Scientist: The target is an Hpt domain-containing protein from Vibrio: MTRFLKLITIYLFLINNKRCSTYMNSDSSLHTQWLTHFPADMQHHMAKVYLETMTEDLEALKEHLHEPKHLLQTVHKIKGGLAQIGLERIHQSALLTEQLGRSDSPLYQTALEKLITDLELSVNDVHHWVAQHT

The starting nanobody, numbered sequentially like the target, is: DVQLQASGGGSVQAGGSLRLSCVASQNLSDFYALGWYRQVPGSQRERVALIIAGSAKYAGSVEGRFTISRDNAKNSIYLQMNNLKPEDSAVYYCRARNYYGYWGQGTQVTVSS

Predicted starting complex, target first:
């Protein structure tokens, strides 16, 4: 009896968190779902670290976009961070961008610009997530 | 389109103080990063102070002397600059970032020895 009520409560909590996140901001789930993989008391801290780190990396990418060969180390760092937190769609974008840059592909500049766009969207979504969860 | 109007620059002697202001044309909560940058002739703009995720960050050269703050009701960002040094002389720009980055027009700060 008591164990079944606890299990039902946990299940309803998980469903409500899922529905509440999707219902309130549909684009936030694309770039903020990775936060749910951390304990609830760590999620705000992880979001803050992401915002701080990625804002600096984005500034570096945009500032040196005219010399994209100098950005390979920065792209590599971003790729590693995205893999660790499980932001898979942007991780694939960073992985492709790195491969194109190392091969001197004429598509490197375009891929780099797309990666910057994807990162900007994710930073904006995490920013709104923080506003909604404070 | 977002407009940022910077003001409060001027001339002071070393050891003096100034307060810069920047008024945004929309709510500051729309931006994930708010900051002040400065540029001396012949150099790239450098970040001086940043508000992100509710926390302030500073360049090492100004930490302990400068304070960034915001007033959401006035859509305004401030930079309180204390114990000014001649090397703080620059054009100061406010910046607000969401999907795009927006710059104020700049305000000159001149610190004489």
């Amino acid at each position: 009896m008591t164990r079944f009520l606890k299990l039902i409560t946990i299940y309803l909590f998980l469903i409500n968190n899922k529905r509440c996140s999707t219902y309130m901001n549909s684009d936030s789930s694309l770039h903020t779902q990775w936060l749910t993989h951390f304990p609830a008391d760590m999620q705000h801290h992880m979001a803050k670290v992401y915002l701080e780190t990625m804002t600096e990396d984005l500034e570096a990418l945009k500032e040196h976009l005219h010399e994209p060969k100098h950005l390979l180390q920065t792209v590599h760092k971003i790729k590693g961070g995205l893999a660790q937190i499980g932001l898979e769609r942007i991780h694939q974008s960073a992985l492709l961008t790195e491969q194109l840059g190392r091969s001197d592909s004429p598509l490197y500049q375009t891929a780099l610009e797309k990666l910057i766009t994807d990162l900007e969207l994710s930073v904006n979504d995490v920013h709104h997530w923080v506003a909604q969860h404070t | 389109d977002v407009q940022l109007q910077a003001s409060g620059g001027g001339s002071v002697q070393a050891g003096g103080s100034l307060r810069l202001s920047c008024v945004a044309s929309q709510n500051l909560s729309d931006f994930y990063a708010l900051g002040w940058y400065r540029q001396v002739p012949g150099s790239q703009r450098e970040r001086v102070a940043l508000i992100i995720a509710g926390s302030a960050k500073y360049a090492g050269s100004v930490e302990g002397r400068f304070t960034i703050s915001r007033d959401n009701a006035k859509n305004s960002i401030y930079l309180q600059m204390n114990n000014l040094k001649p090397e703080d002389s620059a054009v100061y720009y406010c910046r607000a970032r969401n999907y795009y980055g927006y710059w104020g027009q700049g305000t000159q700060v001149t610190v004489s020895s």

Colleague: Every structure and outcome here is computed, and none is confirmed by experiment.

Scientist: What does Tyr32His + Asn98Met do to the nanobody?

Colleague: Computed binding goes down. In the starting design, Tyr32 of CDR1 hydrogen-bonds to the target's Glu120 and rests against Val123 and His127, while Asn98 of CDR3 only grazes the target. The mutant has no reliable placement. The shorter histidine may not reach Glu120, but the two effects can't be separated.

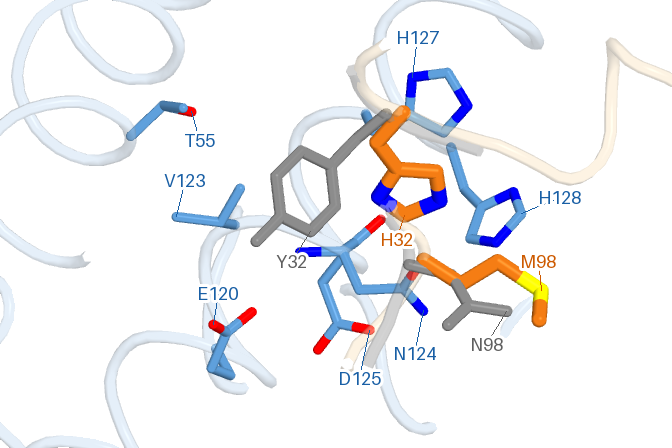
Tyr32His + Asn98Met overlaid on the earlier pose near target Glu120, Val123 and His127, with old side chains gray, new ones orange and target residues blue. Each close-up shows one of several predicted models, with close polar atoms joined by dashes; the text goes by what most predictions agree on, which may be fewer bonds.

Scientist: And Ile52Leu + Arg97Asp?

Colleague: That pair is predicted to be harmful, and its pose is uncertain. Ile52 in CDR2 lies against the target's Leu51, Glu52 and Thr55. Arg97 in CDR3 forms a salt bridge with target Glu120, though it sits near the like-charged Lys62. Aspartate could turn that bridge into repulsion, and leucine might also fit differently.

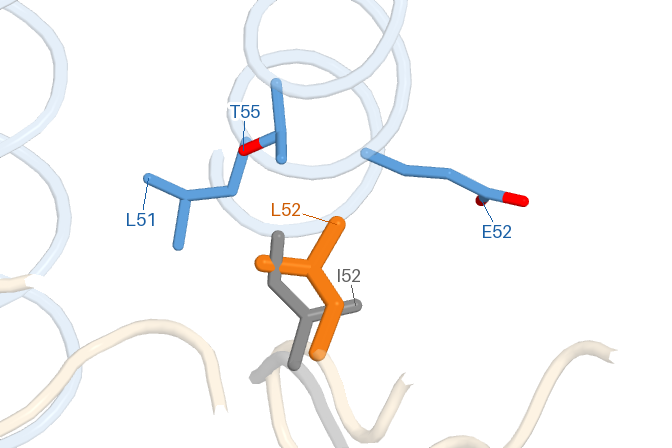
Ile52Leu beside target Leu51, Glu52 and Thr55.

Scientist: What about Ala53Val in CDR2?

Colleague: It is predicted to bind worse. Ala53 nestles against the target's Lys48 and Leu51, and with valine the binder no longer docks convincingly. There may be too little room for a branched side chain.

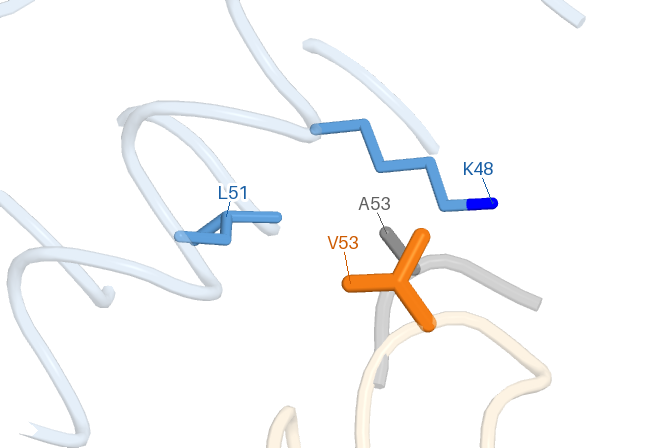
Ala53Val beside target Lys48 and Leu51.

Scientist: How does Ser29Asn + Tyr99Ile fare?

Colleague: Computed binding goes up, making this the current lead. Residue 29 in CDR1 keeps its backbone hydrogen bond to target His127. In CDR3, Tyr99 touches the target's Thr117, Glu120 and Leu121, whereas isoleucine trades Thr117 for Asn124. A compact hydrophobic group may suit the helix around Leu121, though either mutation could supply the gain.

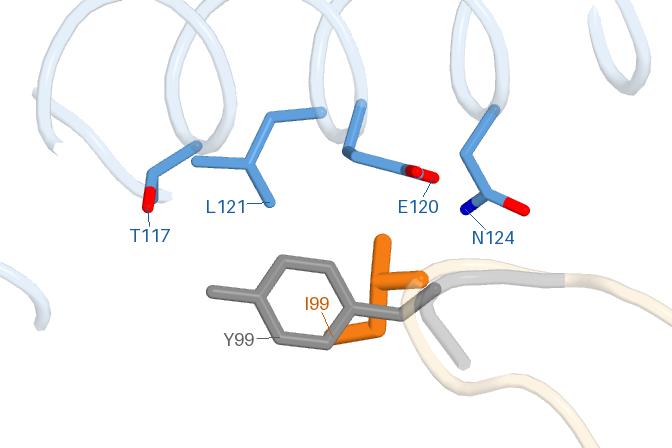
Tyr99Ile among target Thr117, Glu120, Leu121 and Asn124.

Scientist: From that lead, Ile52Val + Ile99Asp?

Colleague: The mutant is predicted to bind far worse, with no dependable pose. Valine trims the side chain facing the target's Leu51 and Thr55. Aspartate puts a negative charge where Ile99 meets target Leu121 and Glu120, which looks like the greater liability.

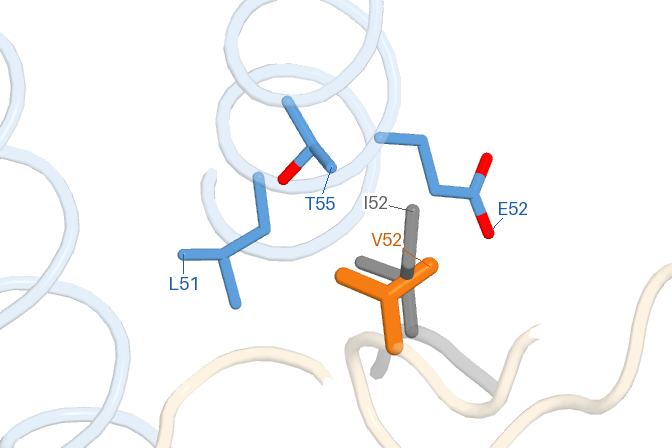
Ile52Val near target Leu51, Glu52 and Thr55.

Scientist: And Asn29Asp + Tyr32Pro, both in CDR1?

Colleague: Computed binding drops sharply, and the binder's position becomes unclear. Proline removes the ring lying along the target's Val123, Asn124 and His127, together with the hydroxyl that bonds to Glu120. It may also distort the loop that holds residue 29's backbone against His127. Aspartate's share is unknown.

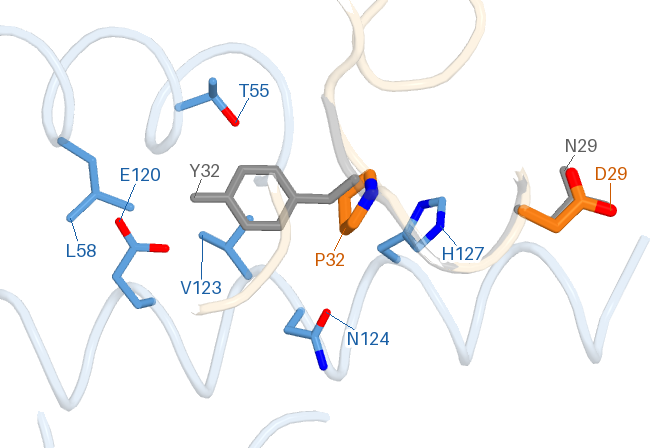
Asn29Asp + Tyr32Pro overlaid on the earlier pose near target Glu120, Val123 and His127.

Scientist: What happens with Phe31Tyr + Arg95Asn?

Colleague: The pair is predicted to be helpful and joins the current lead. Residue 31 in CDR1 keeps its backbone hydrogen bond to target His127. Residue 95 in CDR3 has no stable contact either way, since Arg95's original salt bridge to target Glu59 is already absent from the previous lead. The binder's Tyr32 gains packing against Glu120, while Ala53 loses touch with Leu51. These shifts don't clearly explain the improvement.

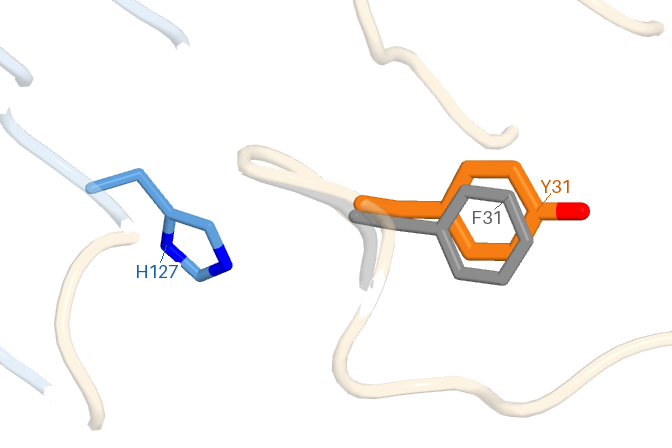
Phe31Tyr beside target His127.

Scientist: What about Asn29Tyr + Asn98Lys?

Colleague: Computed binding falls steeply, and no trustworthy pose emerges. Asn29 bonds to target His127 through its backbone, and Asn98 only brushes Glu120 and Asn124. Those contacts don't explain such a loss, though larger side chains might reshape the loops.

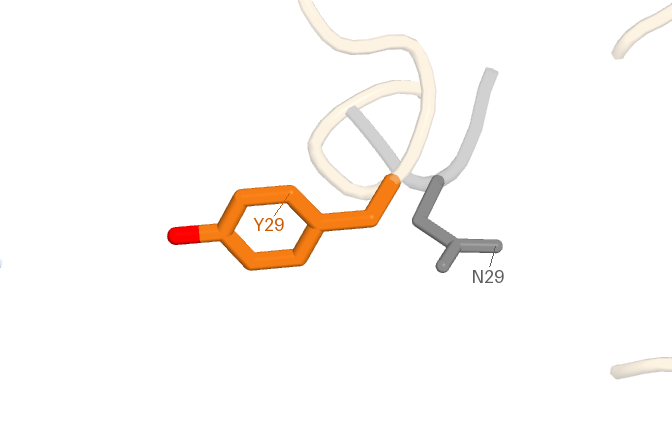
Asn29Tyr, with no target residue close enough to be drawn.

Scientist: And Tyr32Asp + Lys57Tyr?

Colleague: Those are predicted to be very harmful, leaving the docking unresolved. Aspartate replaces a ring that spans the target's Thr55, Glu120, Val123, Asn124 and His127 with a short acid that could repel Glu120. In CDR2, tyrosine removes the positive charge Lys57 holds beside target Glu52. Both could contribute.

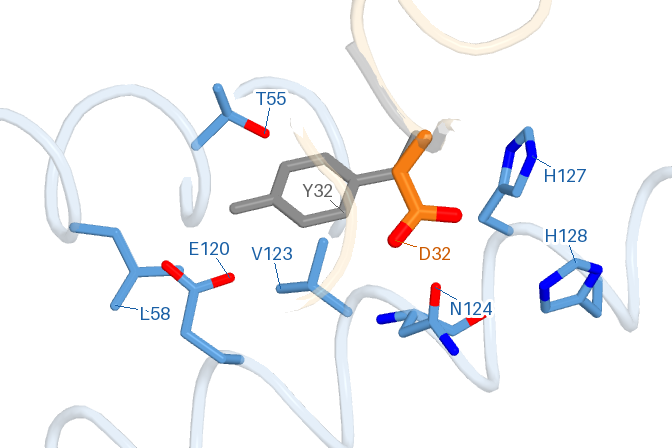
Tyr32Asp overlaid on the earlier pose near target Thr55, Glu120, Val123 and His127.

Scientist: How about Ala33Thr + Arg97Met?

Colleague: This mutant is predicted to bind much worse, and can't be placed with confidence. In the current lead, Arg97 pairs with target Glu59, a salt bridge that neutral methionine cannot make. Ala33 in CDR1 only skims target Thr55, and threonine's extra bulk there may matter too.

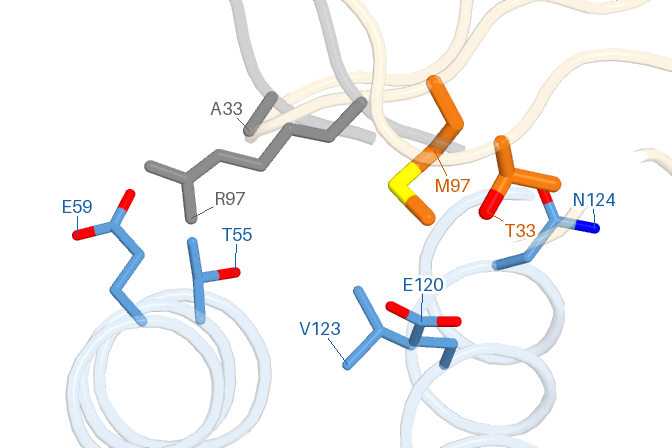
Ala33Thr + Arg97Met near target Thr55, Glu59 and Glu120.

Scientist: What does Ile52Val do alone?

Colleague: Computed binding rises, so Val52 enters the current lead. Valine keeps isoleucine's contacts with the target's Leu51, Glu52 and Thr55, and the neighboring Ala53 regains Leu51. The smaller side chain probably lets CDR2 settle closer. This also points to Ile99Asp as the problem in the earlier pair, although the background has since changed.

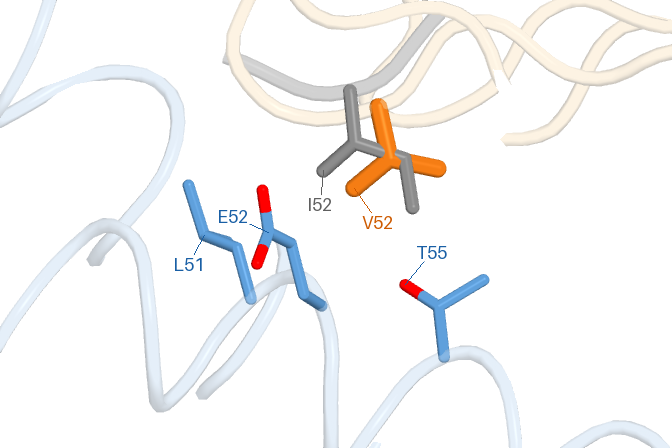
Ile52Val against target Leu51, Glu52 and Thr55.

Scientist: And Asn98Phe?

Colleague: It is predicted to be strongly harmful. Like asparagine, phenylalanine makes only glancing contact with the target's Glu120 and Asn124, and the binder's Ile99 loses its hold on Asn124. The ring may disturb CDR3 while offering nothing in return.

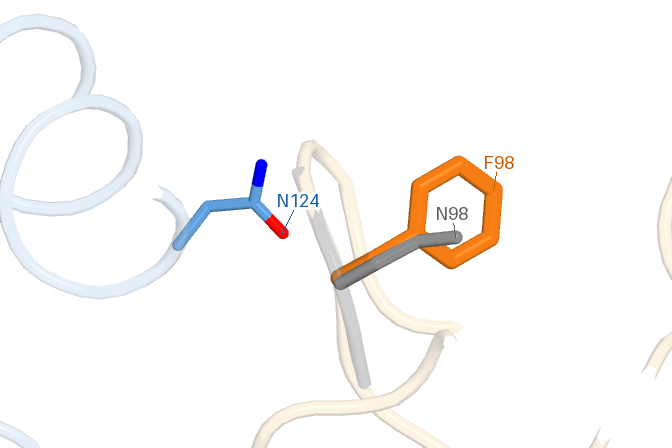
Asn98Phe near target Asn124.

Scientist: What about Arg97Phe?

Colleague: Computed binding goes down a long way, and the pose becomes unreliable. Phenylalanine cannot replace the salt bridge to target Glu59. Together with the aspartate and methionine mutants, this suggests that the position needs a positive charge to meet the nearby glutamates.

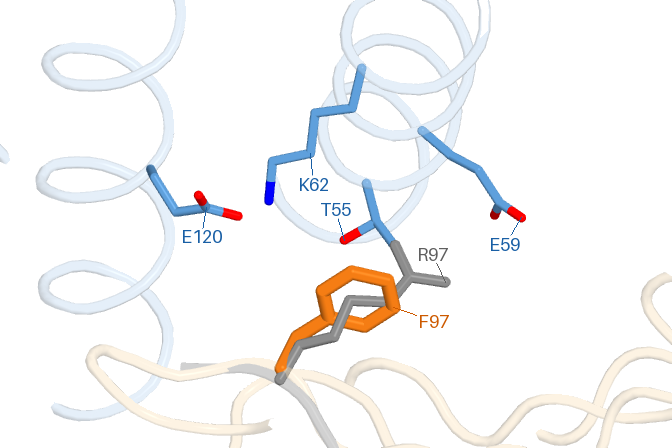
Arg97Phe overlaid on the earlier pose near target Thr55, Glu59, Lys62 and Glu120.

Scientist: How does Tyr32His fare by itself?

Colleague: It is predicted to bind worse. Histidine still lies against the target's Val123 and His127, but loses Thr55 and Glu120, hydrogen bond included. The smaller ring seems unable to span the site as tyrosine does.

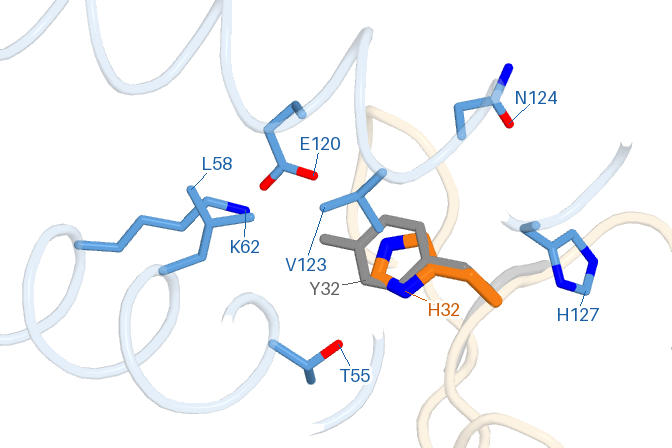
Tyr32His among target Thr55, Glu120, Val123 and His127.

Scientist: And Ala33Leu?

Colleague: Computed binding declines. Leucine adds only a faint touch on target Glu59 to alanine's on Thr55. The binder's Tyr32 shifts from Thr55 to Asn124, and Tyr37 in the framework loses its packing against Glu59. The added bulk probably nudges its neighbors out of place.

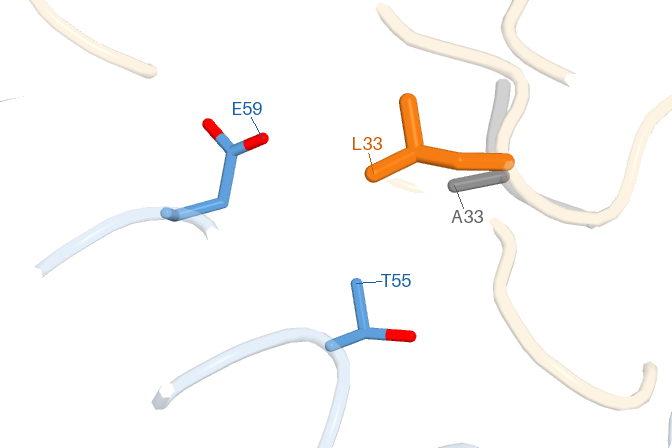
Ala33Leu near target Thr55 and Glu59.

Scientist: What does Tyr32Val do?

Colleague: That mutant is predicted to bind far worse. Valine keeps the target's Val123 and His127 but reaches neither Glu120 nor Thr55, and the binder's Val52 also slips off Thr55. A small hydrophobic group apparently can't stand in for the ring and its hydroxyl.

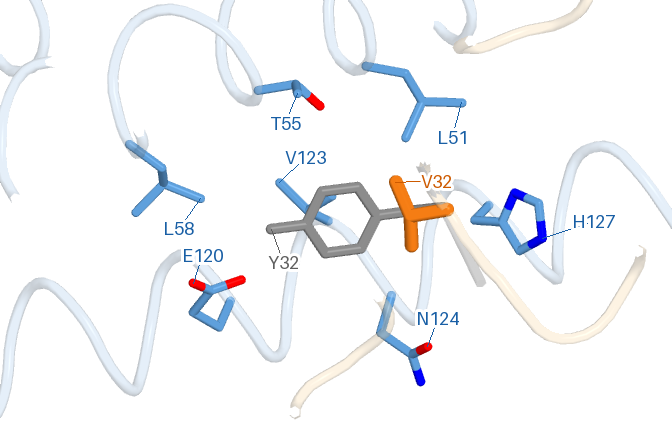
Tyr32Val among target Thr55, Glu120, Val123 and His127.

Scientist: What about Asp30Lys + Tyr32Phe?

Colleague: Computed binding drops heavily. Residue 30 in CDR1 stays on the fringe of the target's Asn124, His127 and His128 with either charge. Phe32 touches Val123, Asn124 and His127, but loses Thr55 and Glu120. The binder's Ser55 gains a hydrogen bond to target Glu52, while Tyr37 stops packing against Glu59. The missing hydroxyl is a plausible cause, though the charge reversal may contribute.

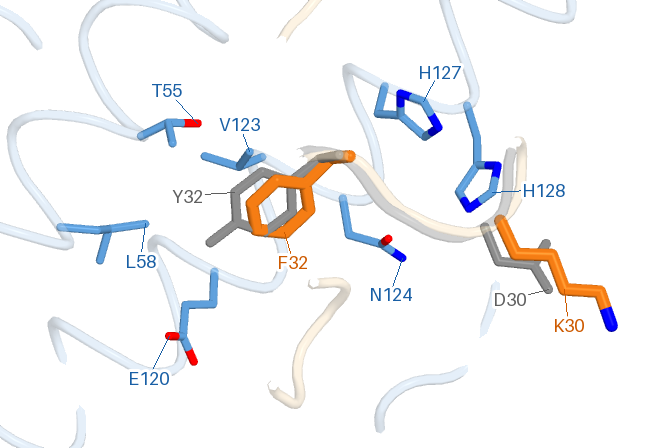
Asp30Lys + Tyr32Phe near target Glu120, Asn124, His127 and His128.

Scientist: And Tyr31Ala + Tyr32Phe?

Colleague: The pair is predicted to be very harmful. Ala31 preserves the backbone hydrogen bond to target His127, while Phe32 again loses Thr55 and Glu120. That recurring loss implicates the hydroxyl, but Tyr32Phe is never seen alone, and removing residue 31's ring could also loosen the loop.

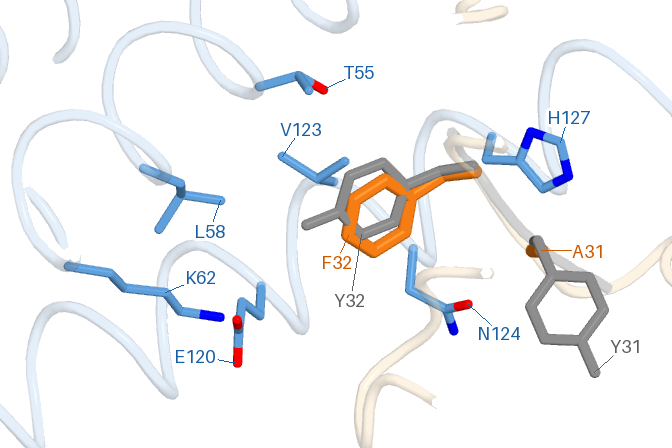
Tyr31Ala + Tyr32Phe near target Thr55, Glu120, Val123 and His127.

Scientist: Which design comes out best?

Colleague: The one carrying Ser29Asn + Phe31Tyr + Ile52Val + Arg95Asn + Tyr99Ile. It has a confidently modelled interface and is predicted to bind far better than the start: DVQLQASGGGSVQAGGSLRLSCVASQNLNDYYALGWYRQVPGSQRERVALIVAGSAKYAGSVEGRFTISRDNAKNSIYLQMNNLKPEDSAVYYCNARNIYGYWGQGTQVTVSS

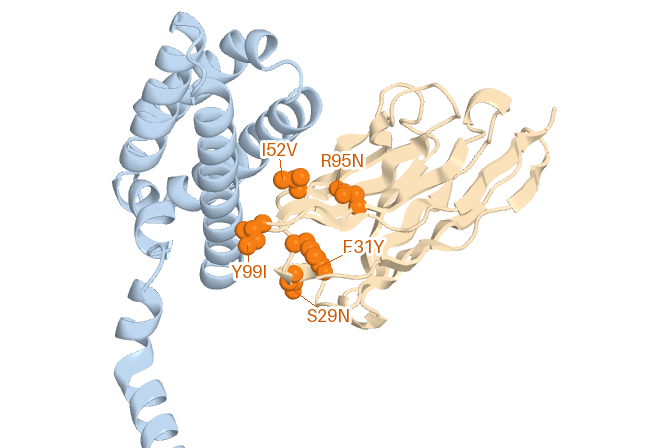
The whole final complex, with the target pale blue, the binder pale orange and the side chains that differ from the start as orange spheres.

Scientist: So what does this target want from a binder?

Colleague: The predictions favor a binder that spans two helical stretches of the target, Lys48 to Glu59 and Glu120 to His128. Tyrosine at binder position 32 links them, reaching Thr55, Val123 and His127 and hydrogen-bonding to Glu120. The backbone at positions 29 and 31 holds His127.

The acidic patch is best met with positive charges and hydrogen-bond donors: Arg97 and Tyr37 for target Glu59, Lys57 for Glu56, and the framework's Arg47 for both, though Tyr37 and Arg47 are never varied. Compact hydrophobic side chains suit the rest, with Val52 and Ala53 against target Leu51, and Ile99 against Leu121 and Asn124.

The predictions argue against replacing Tyr32 or Arg97, against extra bulk at positions 33, 53 and 98, and, from paired mutations only, against acidic side chains near the target's Glu120.